Designing a minibinder against a RelE/ParE family toxin

The target is a type II toxin-antitoxin system RelE/ParE family toxin from unclassified Sulfuricurvum.

Target sequence: MKIKFDPEFLYLLTEQIEVIALDKPKAAKAFKQEFFEKCRSLGEMPYRCRKSIYYDDNNVRDMIYKGYTVVYVIREDEIVILSLINHQNFNSGSIEL

Starting binder sequence: QRRRNSRYLRRLAFRLQSRMESLIERGASPAEIKEILAEEVRRNPELRFFYDILATIVDFRLQ

This is the structural model for those sequences.
Amino acid sequence: MKIKFDPEFLYLLTEQIEVIALDKPKAAKAFKQEFFEKCRSLGEMPYRCRKSIYYDDNNVRDMIYKGYTVVYVIREDEIVILSLINHQNFNSGSIEL
Amino acid sequence: QRRRNSRYLRRLAFRLQSRMESLIERGASPAEIKEILAEEVRRNPELRFFYDILATIVDFRLQ
């Protein structure tokens, strides 16, 4: 199943990786690698993560990743990664509240 | 003082991703896509981490 990424999500992901890389370049690379490994797993089992707490739609799911919530939507032929929510800054993200 | 640069870089990043998606849809090879995107990084080195993410996505999508 094809996986696409919302532009705002990718920009935020990049910022998080840059912050890690300032002090720990190897950890930043591992963070990136593990994230895309998790994405590949989503393509294999799209519904394995919990139903999203942010949307009343069974096709919207929340993946927990290293203190973040990754919100994604399952469509017929693709998964779209929509949002990255930092638990430490839950209300400061791009989230509707 | 650098808030204007941040908004500019964000707009460039979104355009770069849009270009990547267009090139994938047109059937360009991974190497061709990466070279085209890399040219923008040469002009805007602050995009290098974003480019690295896009290059990873190209391989992830087209392997």
């Amino acid at each position: 199943m094809k996986i696409k990424f919302d532009p705002e999500f990718l920009y935020l992901l990049t910022e998080q990786i840059e912050v890690i890389a300032l002090d720990k370049p190897k950890a930043a690379k591992a963070f990136k690698q593990e994230f895309f490994e998790k994405c590949r797993s989503l393509g294999e089992m799209p519904y394995r993560c919990r139903k999203s707490i942010y949307y009343d739609d069974n096709n919207v799911r929340d993946m927990i990743y290293k203190g973040y919530t990754v919100v994604y939507v399952i469509r017929e032929d693709e998964i779209v990664i929509l949002s990255l929510i930092n638990h430490q800054n839950f209300n400061s993200g791009s989230i509707e509240l | 003082q650098r808030r204007r640069n941040s908004r500019y870089l964000r707009r460039l990043a979104f355009r770069l991703q849009s270009r990547m998606e267009s090139l994938i849809e047109r059937g360009a090879s991974p190497a061709e896509i990466k070279e085209i995107l890399a040219e923008e990084v040469r002009r805007n080195p602050e995009l290098r981490f974003f480019y690295d993410i896009l290059a990873t996505i190209v391989d992830f999508r087209l392997q």

Every structure here, and every verdict on whether a change helps, harms or preserves binding, is computed rather than measured.

Mutant 1. Q: The binder's Phe49, in helix 3, rests against the target's Glu18 and Ala21. Would changing phenylalanine 49 to lysine give us a better predicted binder? A: No, an equivalent one, so the starting sequence remains our working design. Lys49 lies along the target's Thr14 and Glu18 without forming a salt bridge. This position apparently does not need a ring.

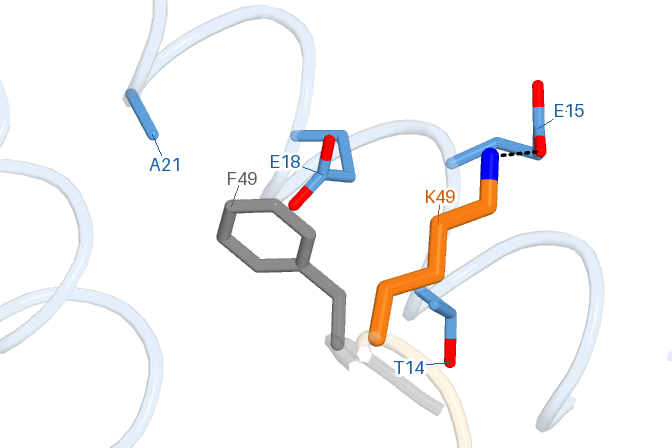
Phenylalanine 49 to lysine, with the old side chain in gray, the new one in orange and the target's Thr14, Glu15, Glu18 and Ala21 in blue. Here and below, any dashes link polar atoms that lie close in one sampled model; the text follows the consensus of the predictions, so the two can differ.

Mutant 2. Q: The binder's Ile57 touches the target's Phe5, Leu10 and Phe36, while its Phe60 meets the target's Ile3, Phe36, Cys39 and Arg40. True or false: isoleucine 57 to leucine, with phenylalanine 60 to isoleucine, would outperform the working design. A: False, the pair is predicted to underperform. Leu57 keeps the same partners. Ile60 retains Phe36 and hydrogen-bonds to Arg40 through its backbone, but loses Ile3 and Cys39. Either side chain may be a poor shape for this greasy surface.

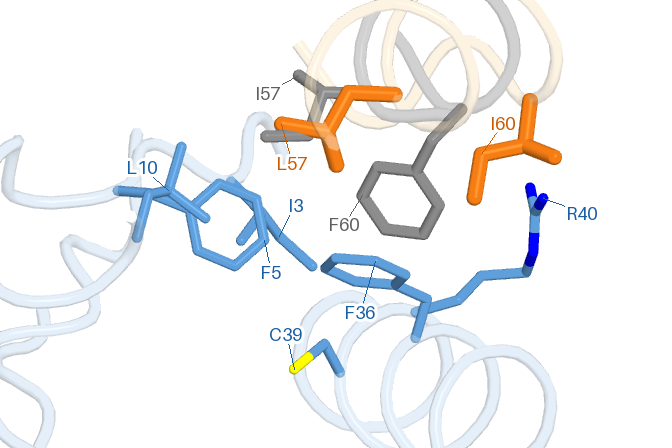
Isoleucine 57 to leucine and phenylalanine 60 to isoleucine, with the target's Ile3, Phe5, Leu10, Phe36, Cys39 and Arg40.

Mutant 3. Q: The binder's Leu9 grazes the target's Tyr11, and its Arg61 leans on the target's Lys2. How does leucine 9 to methionine, with arginine 61 to tyrosine, alter predicted affinity? A: It probably leaves it unchanged, and we keep neither. Met9 is just as peripheral. Tyr61 settles against the target's Ile3 and hydrogen-bonds to that strand residue's backbone, while the binder's Ile53 loses the target's Phe36. Gains and losses may cancel.

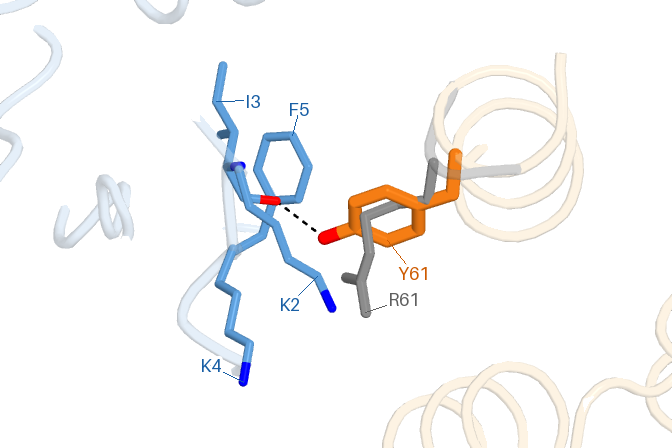
Arginine 61 to tyrosine, beside the target's Lys2, Ile3, Lys4 and Phe5.

Mutant 4. Q: The binder's Phe60 spans the target's Ile3, Phe36, Cys39 and Arg40. Is there any predicted binding benefit from phenylalanine 60 to aspartate? A: No benefit and no harm, so the working design stands. Asp60 gives up the ring's packing, leaving a hydrogen bond from its backbone to Arg40. The binder's Leu62 now reaches Ile3, which may compensate. Despite its many neighbours, the ring looks dispensable.

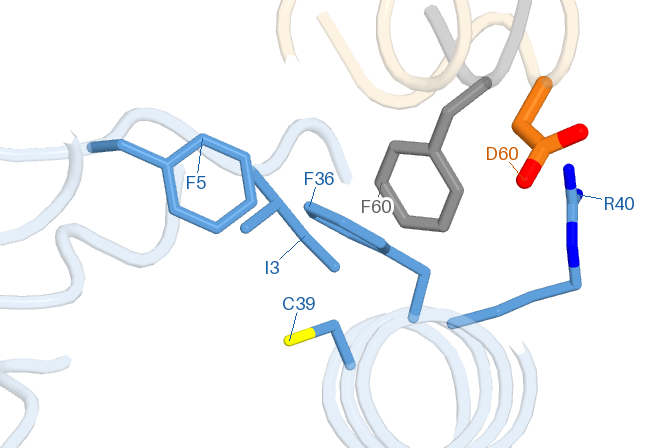
Phenylalanine 60 to aspartate, with the target's Ile3, Phe5, Phe36, Cys39 and Arg40.

Mutant 5. Q: In helix 1, the binder's Gln17 hydrogen-bonds to the backbone of the target's Phe5 and touches its Pro7 and Leu10. Can we order glutamine 17 to leucine without expecting to lose binding? A: No, predicted binding drops. Leu17 keeps Pro7 and Leu10 but cannot make the hydrogen bond, and the binder's Phe50 loses the target's Thr14. A purely greasy side chain probably sits badly beside the polar backbone of a strand.

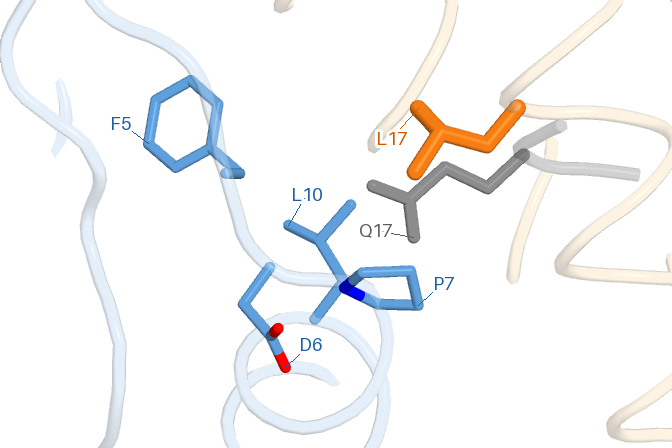
Glutamine 17 to leucine, beside the target's Phe5, Asp6, Pro7 and Leu10.

Mutant 6. Q: The binder's Glu46 only brushes the target's Glu18, and its Phe60 lies against the target's Ile3, Phe36, Cys39 and Arg40. Does glutamate 46 to valine, with phenylalanine 60 to histidine, undermine the working design? A: Yes, severely, by prediction. Val46 makes no lasting contact, and His60 meets the target's Phe36 and Glu37. Helix 1 is affected too, with the binder's Phe14 losing the target's Glu8 and Tyr11. Since aspartate is tolerated at 60, losing phenylalanine is unlikely to be the whole explanation, and we cannot single out either change.

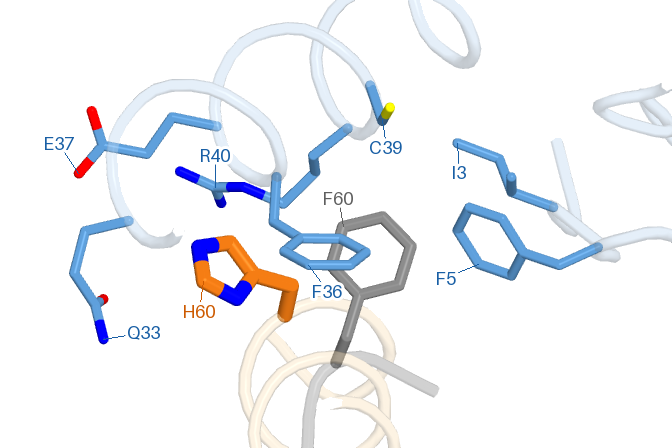
Phenylalanine 60 to histidine, with target residues including Ile3, Phe36, Glu37, Cys39 and Arg40.

Mutant 7. Q: The binder's Phe50 covers the target's Leu10, Tyr11 and Thr14, and its Leu54 just reaches that same Leu10. Would phenylalanine 50 to isoleucine, with leucine 54 to asparagine, give us a better predicted binder? A: No, a worse one. Ile50 holds only Thr14, Asn54 stays marginal, and the binder's Gln17 loses its hydrogen bond. Isoleucine may be too small to cover this face of the target helix, though a polar residue at 54 could also disturb the binder's own packing.

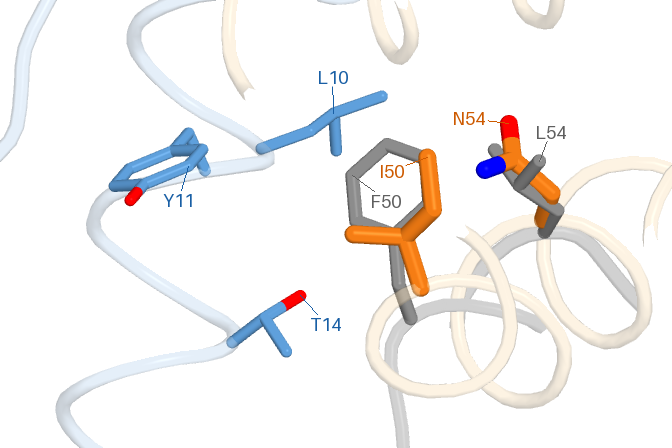
Phenylalanine 50 to isoleucine and leucine 54 to asparagine, with the target's Leu10, Tyr11 and Thr14.

Mutant 8. Q: The binder's Ile57 sits among the target's Phe5, Leu10 and Phe36. True or false: isoleucine 57 to valine would outperform the working design. A: True, it is predicted to bind better, and it becomes the working design. Val57 keeps the same partners with one carbon fewer, while the binder's Ile53 trades the target's Phe36 for Thr14. The contacts alone do not explain the gain, but a smaller hydrophobic side chain may let helix 3 seat more comfortably.

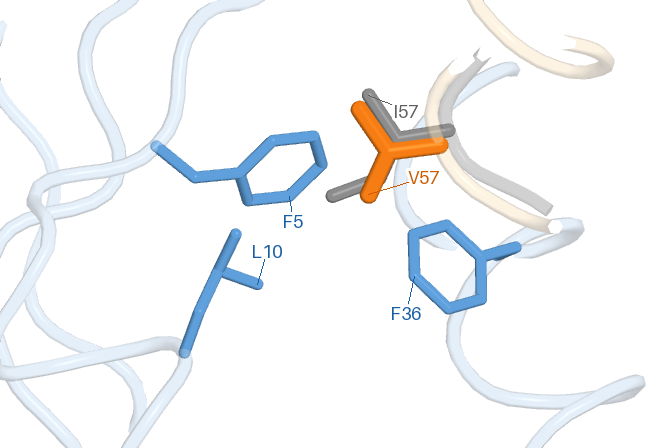
Isoleucine 57 to valine, among the target's Phe5, Leu10 and Phe36.

Mutant 9. Q: The binder's Arg4 has no persistent partner on the target, whereas its Val57 meets the target's Phe5, Leu10 and Phe36. How does arginine 4 to lysine, with valine 57 to aspartate, alter predicted affinity? A: It probably lowers it a great deal. Lys4 on the binder is equally detached, and Asp57 retains only Phe5. Burying a charge among hydrophobic side chains is costly, so aspartate is the likelier cause, although it is not tested alone.

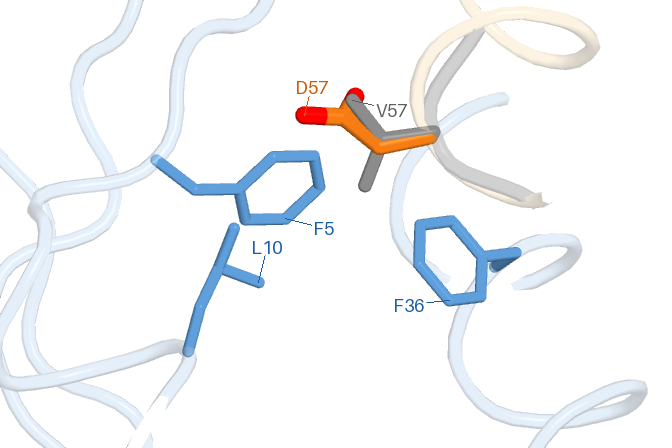
Valine 57 to aspartate, with the target's Phe5, Leu10 and Phe36.

Mutant 10. Q: In the working design, the binder's Phe49 touches only the target's Glu18. Is there any predicted binding benefit from phenylalanine 49 to tyrosine? A: None, and no harm either, so phenylalanine stays. Tyr49 rests on the same glutamate, and its hydroxyl finds no partner on the target. Together with the lysine result, this suggests a forgiving edge of the interface.

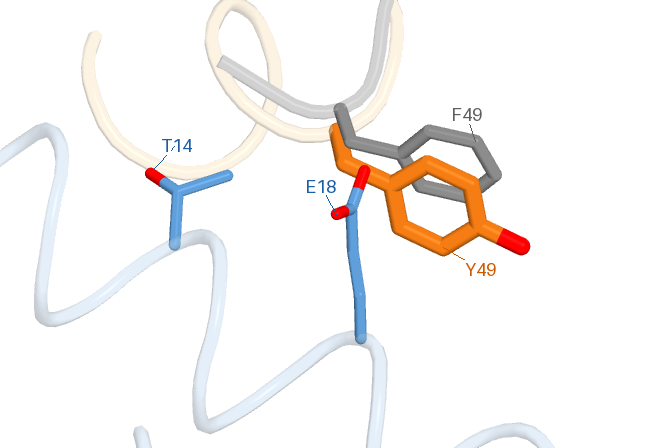
Phenylalanine 49 to tyrosine, beside the target's Thr14 and Glu18.

Mutant 11. Q: The binder's Gln17 bonds to the backbone of the target's Phe5 and touches its Pro7 and Leu10, while the binder's Leu54 skims that leucine. Can we order glutamine 17 to asparagine, with leucine 54 to methionine, without expecting to lose binding? A: Yes, predicted binding holds steady, though we adopt neither. Asn17 keeps only Pro7, and Met54 has no stable target contact. The hydrogen bond disappears here as it does with leucine, so polarity at 17 may matter more than that particular bond.

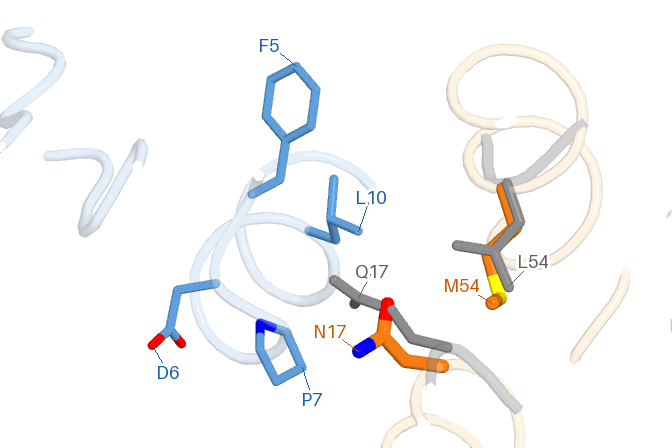
Glutamine 17 to asparagine and leucine 54 to methionine, with the target's Phe5, Asp6, Pro7 and Leu10.

Mutant 12. Q: The binder's Ile53 touches the target's Thr14 and Lys32, and its Phe60 now meets the target's Ile3, Phe5, Phe36, Cys39 and Arg40. Does isoleucine 53 to methionine, with phenylalanine 60 to leucine, undermine the working design? A: No, it is predicted to build on it, and both changes join the working design. Met53 keeps its predecessor's partners and adds the target's Leu10, Leu13 and Phe36. Leu60 holds Ile3, Phe5 and Arg40. The binder's Glu21 and Arg61 reach the target's Lys4, and Arg61 hydrogen-bonds to the backbone of Ile3. Flexible methionine plausibly fills the space between the target's helices, but this mutant alone cannot divide the credit.

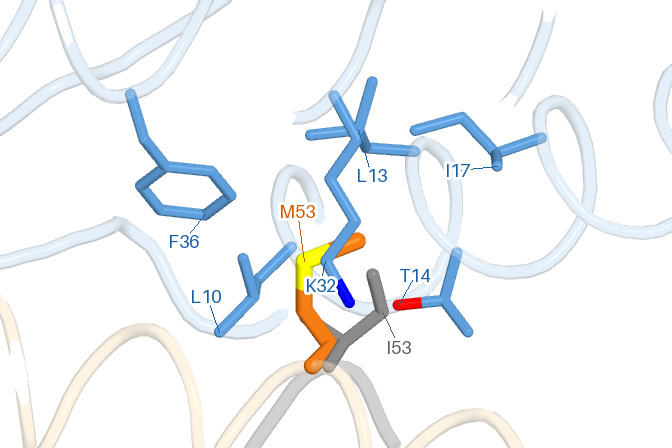
Isoleucine 53 to methionine, with the target's Leu10, Leu13, Thr14, Ile17, Lys32 and Phe36.

Mutant 13. Q: The binder's Gln17 now touches the target's Pro7 and still bonds to the backbone of its Phe5. Would glutamine 17 to histidine give us a better predicted binder? A: No, an equivalent one, and glutamine stays. His17 reproduces both interactions, as a polar ring can. This fits the idea that the position accepts several polar side chains more readily than leucine.

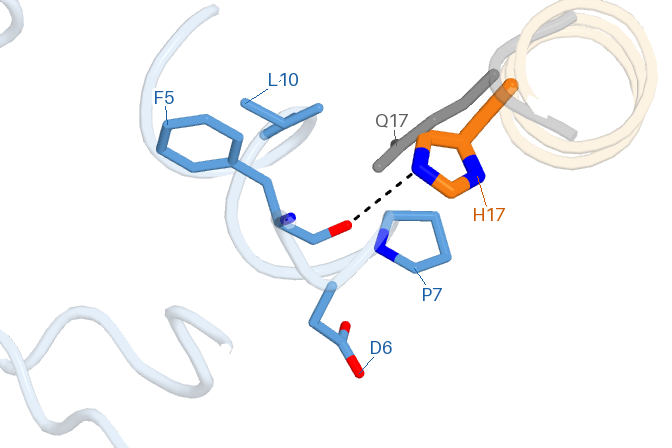
Glutamine 17 to histidine, beside the target's Phe5, Asp6, Pro7 and Leu10.

Mutant 14. Q: The binder's Phe14 lies across the target's Pro7 and Glu8. True or false: phenylalanine 14 to leucine would outperform the working design. A: False, it is predicted to fall far short. Leu14 keeps Pro7 but loses Glu8, and the binder's Arg61 ends up near the like charge of the target's Lys4. Aromatic rings stack well against proline, and branched leucine probably cannot supply that broad, flat surface.

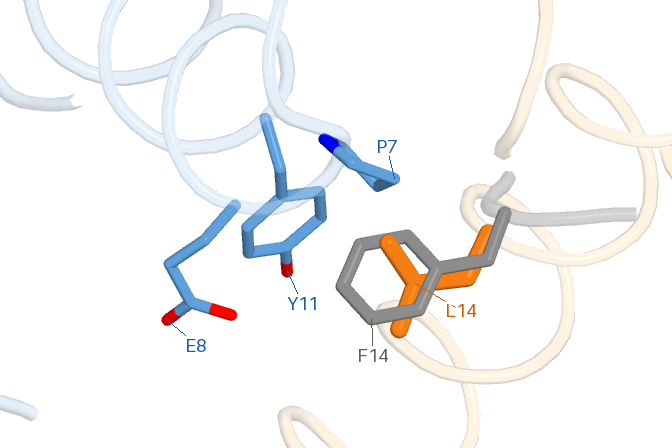
Phenylalanine 14 to leucine, with the target's Pro7, Glu8 and Tyr11.

Mutant 15. Q: The binder's Phe49 rests on the target's Glu18, and its Met53 reaches the target's Leu10, Leu13, Thr14, Lys32 and Phe36. How does phenylalanine 49 to serine, with methionine 53 to glutamine, alter predicted affinity? A: It probably lowers it sharply. Ser49 scarcely reaches Thr14. Gln53 hydrogen-bonds to that threonine and keeps Phe36, but loses the leucines and Lys32, and the binder shifts on the target. A polar amide in a greasy groove is the likelier problem, although serine is smaller than anything tolerated at 49 and may contribute.

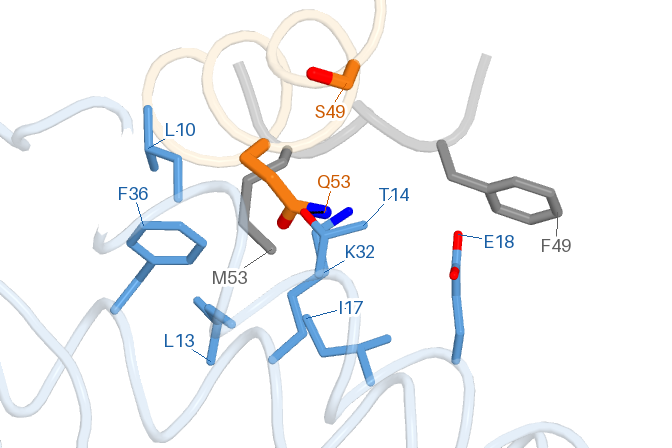
Phenylalanine 49 to serine and methionine 53 to glutamine, with target residues including Leu10, Leu13, Thr14, Glu18, Lys32 and Phe36.

Mutant 16. Q: The binder's Thr56 hydrogen-bonds to the target's Lys32 and presses against both that lysine and Phe36. Is there any predicted binding benefit from threonine 56 to aspartate? A: Neither benefit nor harm, so we keep threonine. Asp56 forms a salt bridge with Lys32 and still touches Phe36. The charge pair may be worth little more than the hydrogen bond it replaces, since both charges must shed some water to meet.

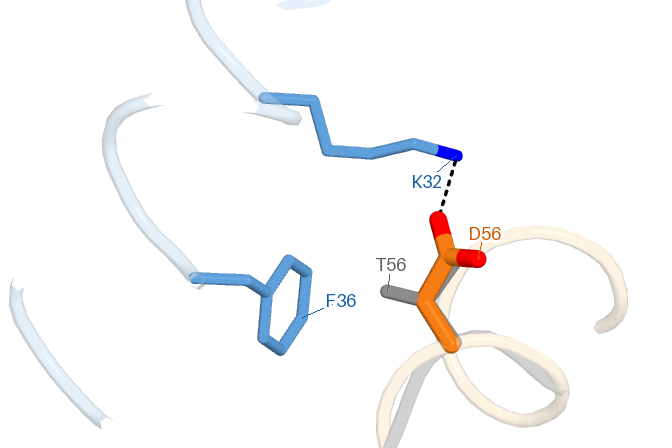
Threonine 56 to aspartate, beside the target's Lys32 and Phe36.

Mutant 17. Q: The ring of the binder's Phe14 covers the target's Pro7 and Glu8. Can we order phenylalanine 14 to methionine without expecting to lose binding? A: No, predicted binding drops. Met14 reaches both residues, but the binder's Arg61 loses its hydrogen bond to the target's Ile3 backbone. With leucine also falling short, the likely lesson is that touching the same neighbours does not replace a rigid aromatic face.

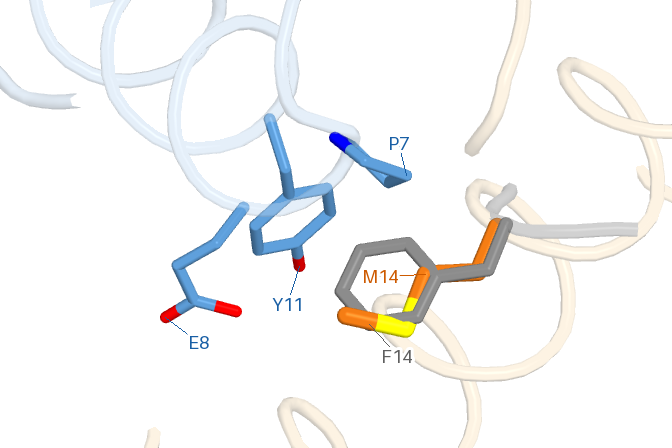
Phenylalanine 14 to methionine, with the target's Pro7, Glu8 and Tyr11.

Mutant 18. Q: The binder's Ala38, in helix 2, stays clear of the target, while its Leu60 meets the target's Ile3, Phe5 and Arg40. Does alanine 38 to glutamate, with leucine 60 to phenylalanine, undermine the working design? A: No, it is predicted to keep pace, and neither change is carried forward. Glu38 also stays clear, and Phe60 regains the target's Phe36 and Cys39 to no net advantage. Assuming Glu38 is neutral, this points to Met53 as the main source of the gain in mutant 12.

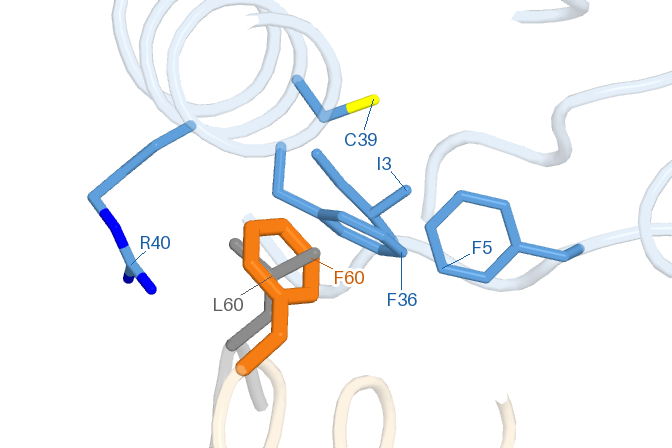
Leucine 60 to phenylalanine, with the target's Ile3, Phe5, Phe36, Cys39 and Arg40.

Mutant 19. Q: The binder's Glu21, in helix 1, lies against the target's Lys4. Would glutamate 21 to proline give us a better predicted binder? A: No, a far worse one. Pro21 has no lasting target contact, the binder's Leu60 loses the target's Ile3 and Phe5, and its Arg61 loses the backbone hydrogen bond. Other mutants give up the contact between Glu21 and Lys4 without penalty, so the likelier cause is proline distorting the helix.

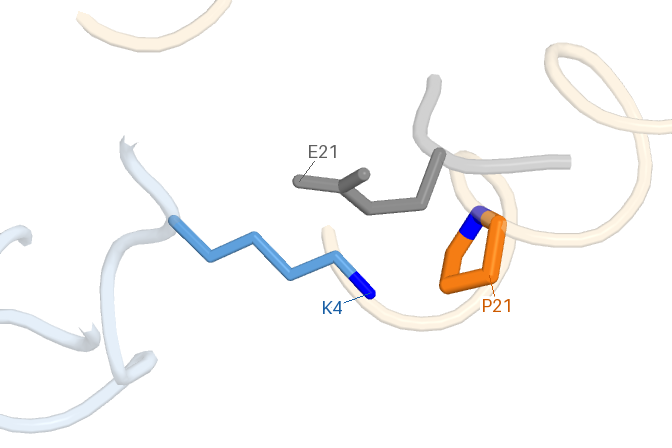
Glutamate 21 to proline, beside the target's Lys4.

The best design overall is mutant 12, which carries isoleucine 53 to methionine, isoleucine 57 to valine and phenylalanine 60 to leucine. It is predicted to bind far better than the starting design, and its interface is modelled with confidence.

Final binder sequence: QRRRNSRYLRRLAFRLQSRMESLIERGASPAEIKEILAEEVRRNPELRFFYDMLATVVDLRLQ

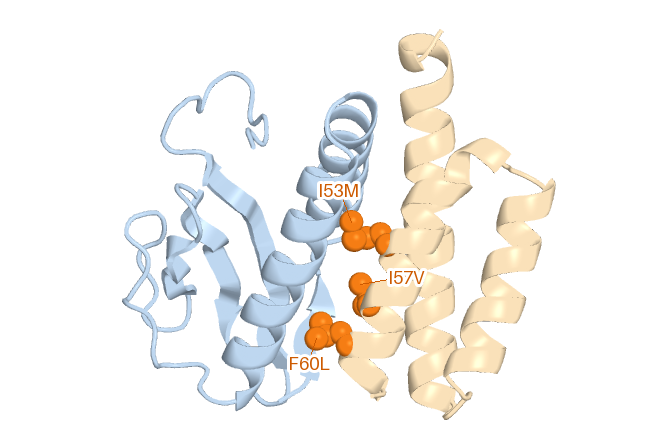
The whole final complex, with the target in pale blue, the binder in pale orange and the side chains that differ from the start as orange spheres.

So what does this target want from a binder? The predictions favor hydrophobic side chains along helix 3, facing the target's Phe5, Leu10, Leu13 and Phe36: a compact valine at binder position 57, a long, flexible methionine at 53 and probably a ring at 50, over the target's Tyr11 and Thr14. On helix 1, they favor phenylalanine at 14, against the target's Pro7 and Glu8, and a polar residue at 17, beside the backbone of its Phe5.

Around this core, the modelled binder uses Arg10 for a salt bridge with the target's Glu8, Thr56 for a hydrogen bond to its Lys32, and Arg61 for one to the backbone of its Ile3. Binder positions 49, 56 and 60 accept quite different side chains, and extra contacts there need not improve predicted binding. The predictions argue against leucine or methionine at 14, leucine at 17 and proline at 21 and, on the less direct evidence of paired changes, against a charge at 57 or a polar side chain at 53.